Minibinder variants against D-alanine--poly(phosphoribitol) ligase subunit 2

The target is D-alanine--poly(phosphoribitol) ligase subunit 2 from Kordia.

Target sequence: MKEKFAIILSEILENTITPENIPEDVDLISYFEITSLNMIYLMLEIENVFDVEVNLEEVDVKTFFTYKSIKEFIEREQS

Starting binder sequence: SKELEAAFKIKFDEELFKKLDEIKDEEEKIEKVKKAIDDLMKIGKDKSLSEETREKARKLLKKYMIELKKMVKKMQ

The predicted pose of the binder on its target:
Amino acid sequence: MKEKFAIILSEILENTITPENIPEDVDLISYFEITSLNMIYLMLEIENVFDVEVNLEEVDVKTFFTYKSIKEFIEREQS
Amino acid sequence: SKELEAAFKIKFDEELFKKLDEIKDEEEKIEKVKKAIDDLMKIGKDKSLSEETREKARKLLKKYMIELKKMVKKMQ
């Protein structure tokens, strides 16, 4: 999972991000200076790459603040 | 104070959300939505603020993010 997520981040941020560069439980928005538009593209790429739906009506937005919470969301939606 | 500044920003963005449909220029609307999300994201994760303030910001943030996602999908 983290390798695919690193590829997504690399594309969105237009910079090479490795899995080792992604902290587990740190606010990614501050860490990578993710813009609002980046966050939307991140959600869209998560849907496409992991074949899940991000329904913002049903999801607490803080789910997308850390890799740990994003991973848990994806695993939950794929099960 | 920081609480007061956050409360003001939240109130401003609440009123803006109610008036989004009045903005005819799509690029202007997108920029205003992006700014509101940025402000609310900072408030929603600022642990020096009360949980009440953070939760209020996150609830409004969700509304703005739904709008931005809709606008982005239309451009695709």

All structures and effects on binding are computed predictions, and none has been tested by experiment.

Round 1. Following Leu68Val and Lys69Leu in the binder's third helix, the complex is predicted to be less stable. In the starting design, Leu68 rests against target Ser36 and Ile40, while Lys69 lies along target Ile40 and Leu44, forms a salt bridge with Glu47 and hydrogen-bonds to the Val54 backbone. The variant has no reliable modeled placement. Leucine cannot make those polar bonds and valine shortens the reach at 68, so either could contribute. The starting design remains the incumbent.

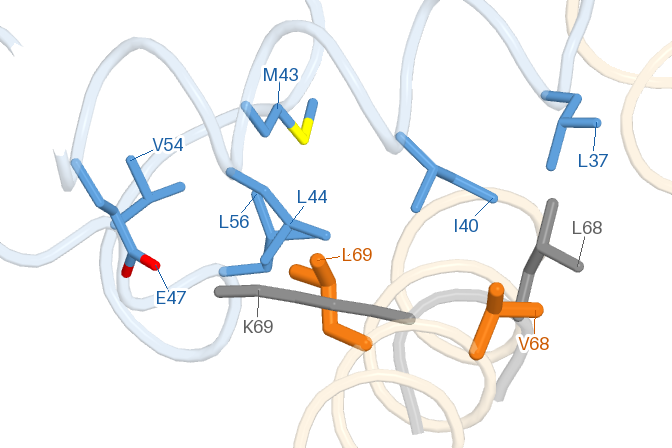
Leu68Val and Lys69Leu, with old side chains in gray, new ones in orange and target residues, including Ile40, Leu44, Glu47 and Val54, in blue. In every panel, a dashed line is a polar contact in that particular model; the discussion ignores those that don't recur across predictions.

Round 2. Versus the incumbent, the Lys34Tyr variant is predicted to be the weaker binder. Lys34, in the binder's second helix, only grazes target Ser36. That slight contact does not explain the result, and the variant's position on the target is uncertain. Lys34 stays.

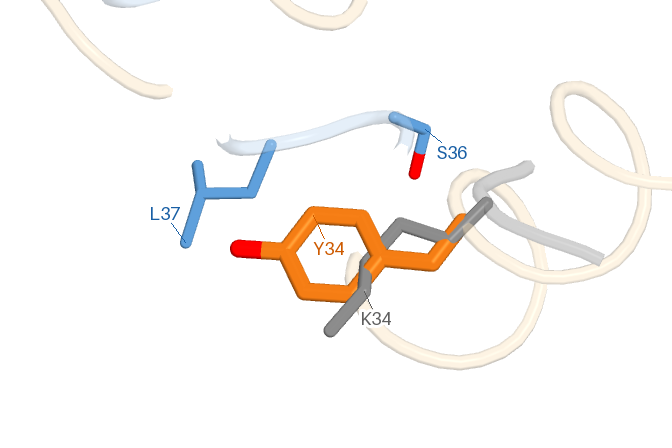
Lys34Tyr beside target Ser36 and Leu37.

Round 3. Our model suggests that Lys62Trp hinders recognition of the target. The binder's Lys62, in helix 3, lies against target Val61, and no dependable arrangement emerges with tryptophan. A rigid indole may fit poorly where a flexible chain can bend along the surface. The mutation is dropped.

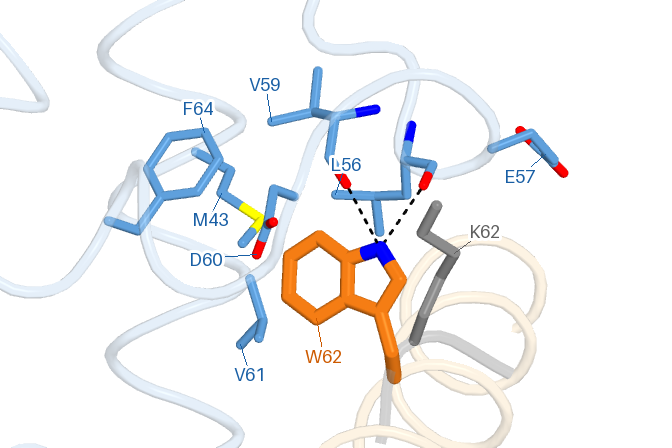
Lys62Trp with target Leu56, Glu57, Val59 and Val61.

Round 4. Following Met65Leu and Lys69Arg in helix 3, the modeled complex is more stable. Binder Met65 contacts target Met39, Met43 and Val61, whereas leucine meets Ile40 and Val61. Arginine keeps the lysine's hydrogen bond to the target's Val54 backbone but exchanges Ile40, Leu44 and the Glu47 salt bridge for contact with Leu56. Elsewhere, binder Lys34 settles against target Ser36, and binder Asp38 hydrogen-bonds to that serine's backbone. The helices may sit better overall, though neither mutation can be credited alone. Both enter the incumbent.

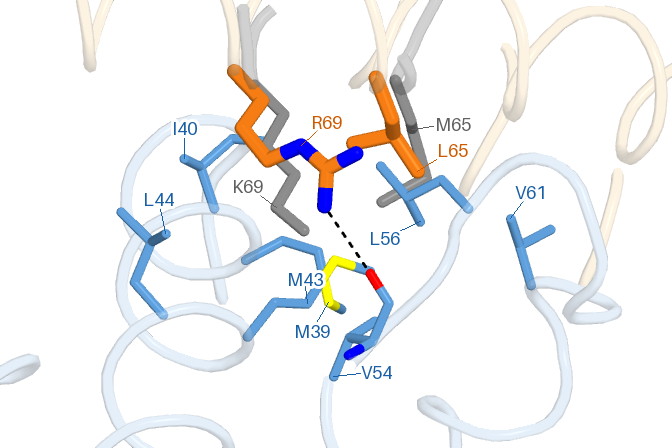
Met65Leu and Lys69Arg with target Ile40, Met43, Val54, Leu56 and Val61.

Round 5. Against the incumbent, the Ile30Phe variant is expected to be the stronger binder. Ile30, in binder helix 2, has no consistent contact with the target, while the longer phenylalanine just reaches target Leu37. Binder Met41 gains target Met39, and binder Lys34 loses its packing against target Ser36. The ring's own contact is faint, so the benefit may partly reflect a shift of the helix. Phe30 is carried forward.

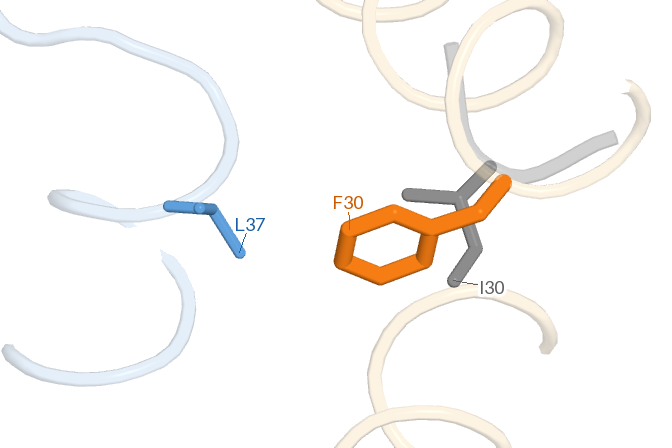
Ile30Phe near target Leu37.

Round 6. Our model suggests that Leu61Phe with Leu65Val greatly hinders recognition of the target. Both helix 3 leucines lean on target Val61, and the variant cannot be placed with confidence. Enlarging one side chain while shortening the other may spoil the fit around that valine, but their effects are not separated. Both leucines stay.

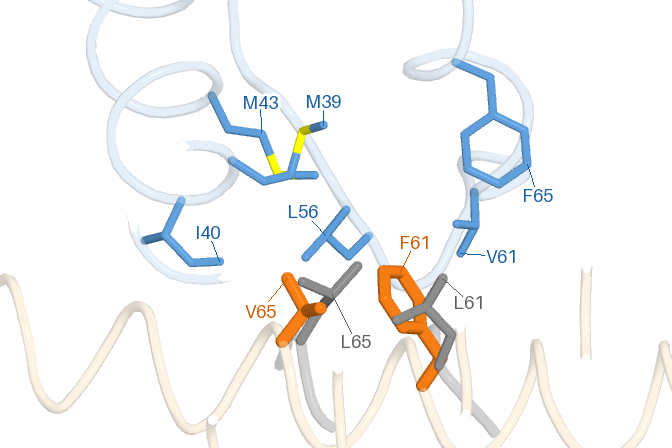
Leu61Phe and Leu65Val with target Met39, Met43, Val61 and Phe65.

Round 7. Following Ile66Tyr in helix 3, the complex is predicted to be much less stable. Either side chain touches target Leu56, but in the variant binder Met41 loses target Ile29, Thr35 and Met39. The larger ring may tilt the binder and lift helix 2 from its patch. The incumbent is unchanged.

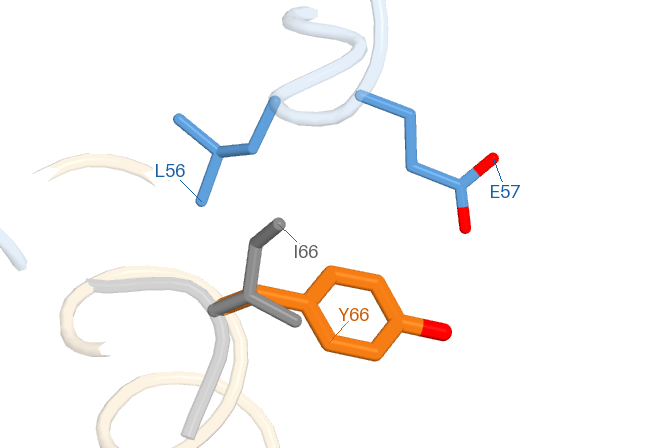
Ile66Tyr beside target Leu56 and Glu57.

Round 8. Versus the incumbent, the variant with Arg58Phe and Leu68Trp is predicted to bind far more weakly. In binder helix 3, Arg58 contacts target Phe65 and Lys62, despite sharing the latter's charge, and Leu68 nestles against target Ser36, Leu37 and Ile40. The variant yields no trustworthy binding geometry. Any relief of charge repulsion seems outweighed, perhaps by aromatic bulk at either site. Neither mutation is kept.

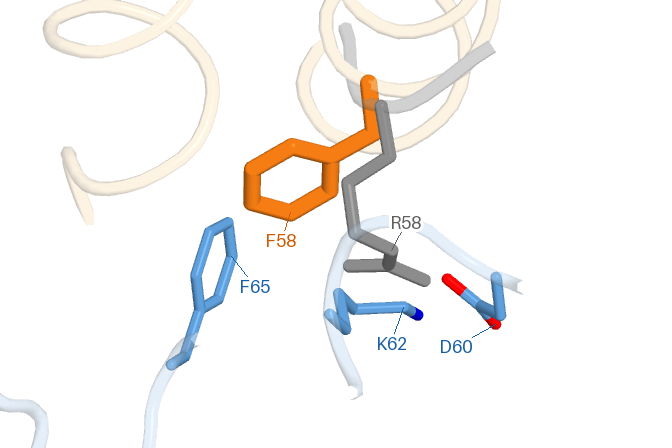
Arg58Phe with target Asp60, Lys62 and Phe65.

Round 9. Our model suggests that Arg69Ser strongly hinders recognition of the target. Binder Arg69 extends from helix 3 to hydrogen-bond with the target's Val54 backbone and lie against Leu56. With serine, the binder's placement is unresolved. Serine can also donate a hydrogen bond, but is probably too short to span this gap. Arg69 stays.

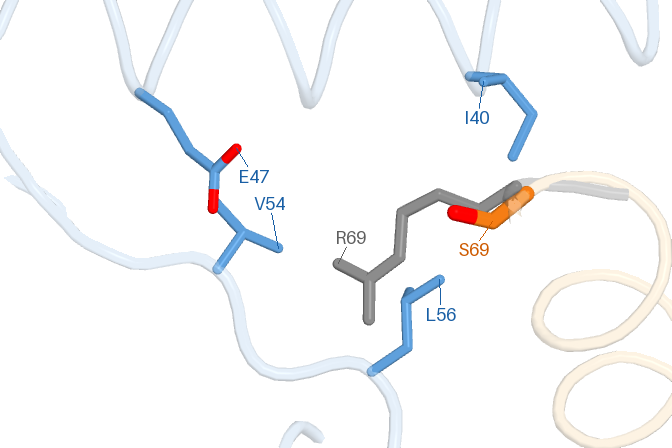
Arg69Ser with target Ile40, Glu47, Val54 and Leu56.

Round 10. Following Arg69Phe, the computed complex is much less stable. Phenylalanine could in principle cover target Leu56, but its ring cannot replace the hydrogen bond to target Val54, and no convincing arrangement is found. Together with serine, this suggests that the position needs both length and a polar tip. The mutation is set aside.

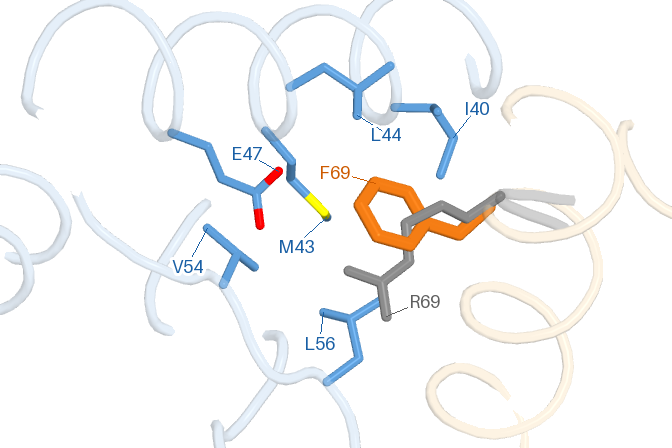
Arg69Phe with target Leu44, Glu47, Val54 and Leu56.

Round 11. Compared with the incumbent, the Lys62Phe variant is expected to be a far weaker binder. Binder Lys62 now hydrogen-bonds to the target's Val59 backbone as well as touching Val61. The variant's contacts cannot be read reliably. As with tryptophan, a stiff ring seems a poor substitute for a flexible chain ending in an amine. The lysine is retained.

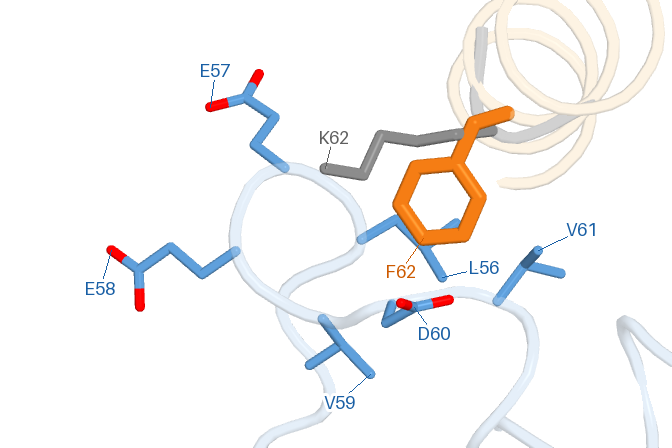
Lys62Phe with target Leu56, Glu57, Val59 and Val61.

Round 12. Our model suggests that Gly44Met with Arg58Tyr greatly hinders recognition of the target. In binder helix 2, Gly44 only skims target Phe65, whereas methionine presses against it. Tyrosine gives up the arginine's contact with target Phe65, stays against target Lys62 without the repulsion, and hydrogen-bonds to target Asp60 and the Val61 backbone. Binder Phe30, Lys62 and Arg69 gain packing against target Leu37, Glu57 and Ile40, respectively. However, binder Met41 loses target Thr35, binder Leu61 loses target Val61, and binder Lys45 loses its hydrogen bond to target Ser30. These losses may outweigh the gains, and neither mutation is adopted.

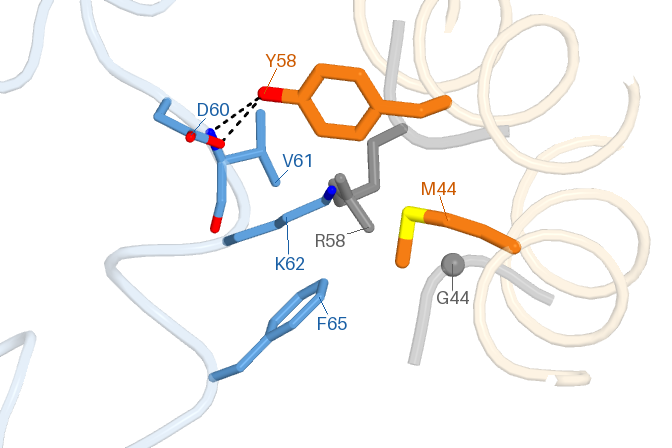
Gly44Met and Arg58Tyr with target Asp60, Val61, Lys62 and Phe65.

Round 13. Following Met41Ser in helix 2, the complex is predicted to be far less stable. Binder Met41 stretches across target Ile29, Thr35 and Met39, and the serine variant has no well-defined place on the target. A short, polar side chain probably leaves this largely hydrophobic patch uncovered. Met41 stays.

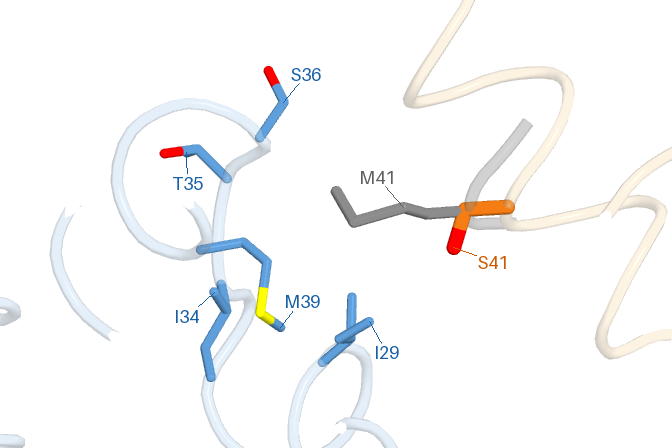
Met41Ser with target Ile29, Thr35 and Met39.

Round 14. Versus the incumbent, the Leu65Ile variant is computed to be a much weaker binder. Binder Leu65 contacts target Val61, but with isoleucine the docking is uncertain. The two are the same size, so shape is the likely cause: isoleucine, like the valine in round 6, branches next to the backbone, which restricts its fit in a helix. Leucine is kept.

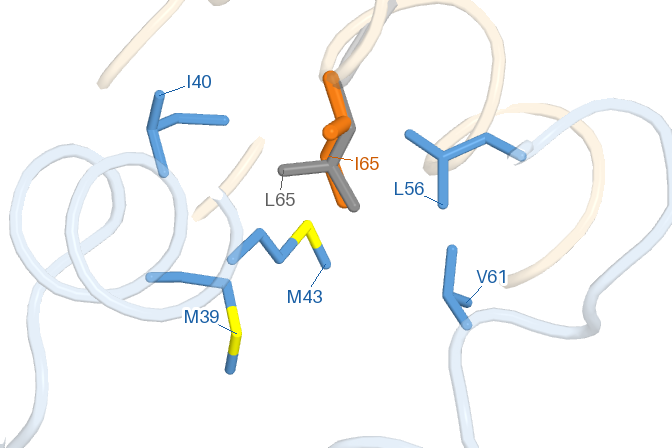
Leu65Ile with target Met39, Ile40, Met43 and Val61.

Round 15. Our model suggests that Gly44Ser hinders recognition of the target. Serine makes fuller contact with target Phe65 than glycine does, but binder Arg58 loses that ring, and binder Met41 loses target Thr35 and Met39. Even a small side chain here may act as a wedge, consistent with the methionine in round 12. Gly44 stays.

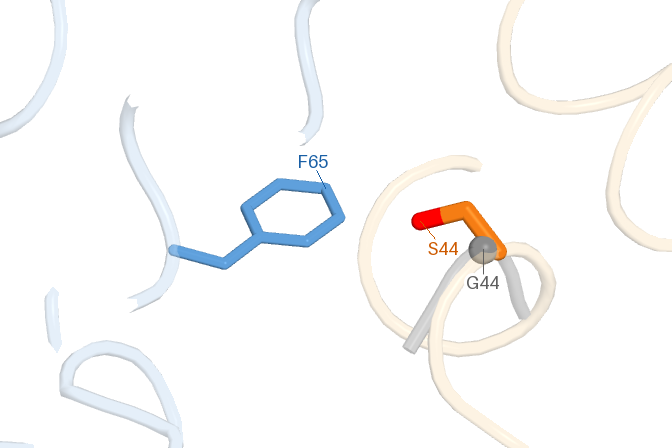
Gly44Ser beside target Phe65.

Round 16. Following Ile37Val in helix 2, the modeled complex is much more stable. Both side chains sit against target Ser36. With valine, binder Phe30 closes onto target Leu37 and binder Arg58 gains target Val61, while binder Lys45 loses target Ile29. Removing one carbon may let the binder settle closer to the target. This variant becomes the incumbent.

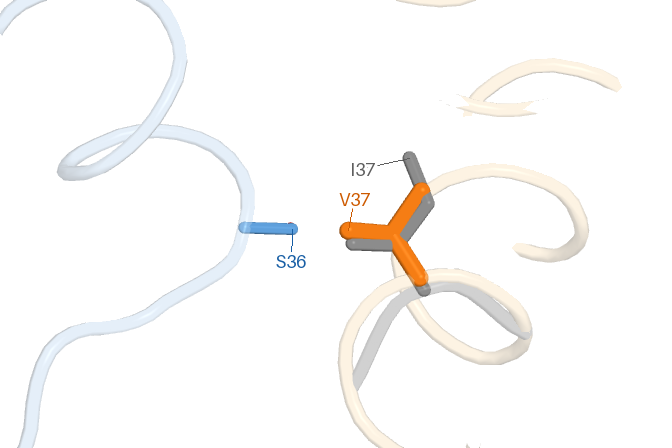
Ile37Val beside target Ser36.

Round 17. Against the incumbent, the Arg58Pro variant is predicted to be a far weaker binder. Binder Arg58 contacts target Val61, Lys62 and Phe65, of which proline keeps only Lys62. The charge repulsion disappears, but lost packing and proline's tendency to disturb a helix probably cost more. Arg58 stays.

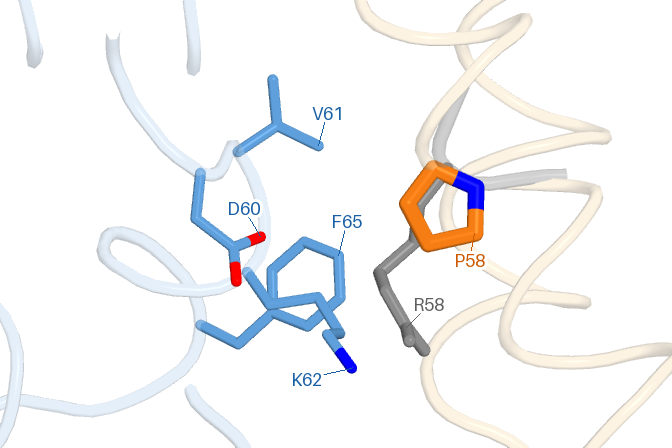
Arg58Pro with target Asp60, Val61, Lys62 and Phe65.

The best design overall comes from round 16 and carries Ile30Phe, Ile37Val, Met65Leu and Lys69Arg. It is predicted to bind far better than the start, with a confidently modeled interface.

Final binder sequence: SKELEAAFKIKFDEELFKKLDEIKDEEEKFEKVKKAVDDLMKIGKDKSLSEETREKARKLLKKYLIELRKMVKKMQ

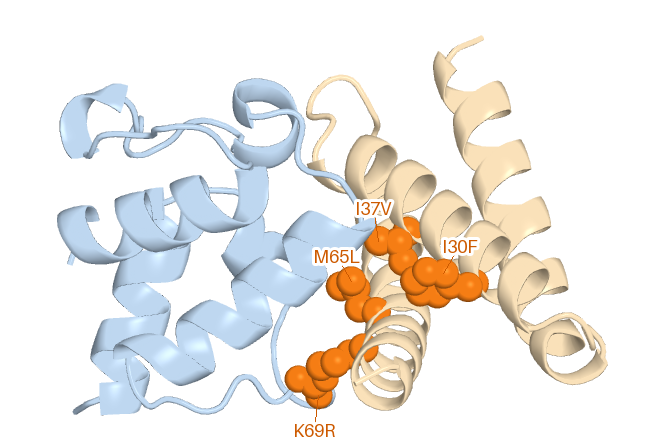
The final complex, with the target in pale blue, the binder in pale orange and side chains that differ from the start as orange spheres.

On binder helix 2, the predictions favor a long hydrophobic Met41 across target Ile29, Thr35 and Met39, a compact Val37 against target Ser36, an aromatic Phe30 reaching target Leu37, and glycine at 44 beside target Phe65. Polar contacts accompany these, though they are not tested by mutation: binder Asp38 bonds to the target's Ser36 backbone, and binder Lys45 to target Asp27 and Ser30.

On binder helix 3, they favor leucines at 61 and 65 around target Val61, with binder Ile66 on target Leu56 and binder Leu68 and Val72 on target Ile40. Long, flexible, positively charged side chains suit binder positions 58, 62 and 69. Arg58 spreads over target Val61, Lys62 and Phe65, while the binder's Lys62 and Arg69 hydrogen-bond to the target backbone at Glu57 and Val54, respectively.

The predictions disfavor aromatic replacements at binder positions 34, 62, 66 and 69, serine at 41, 44 or 69, branching next to the backbone at 65, and proline at 58. Aromatics at 58, 61 and 68 also fare poorly, but appear only in paired mutations. A contact gained at the mutated site seems to count for little when it comes with losses elsewhere, particularly around binder Met41.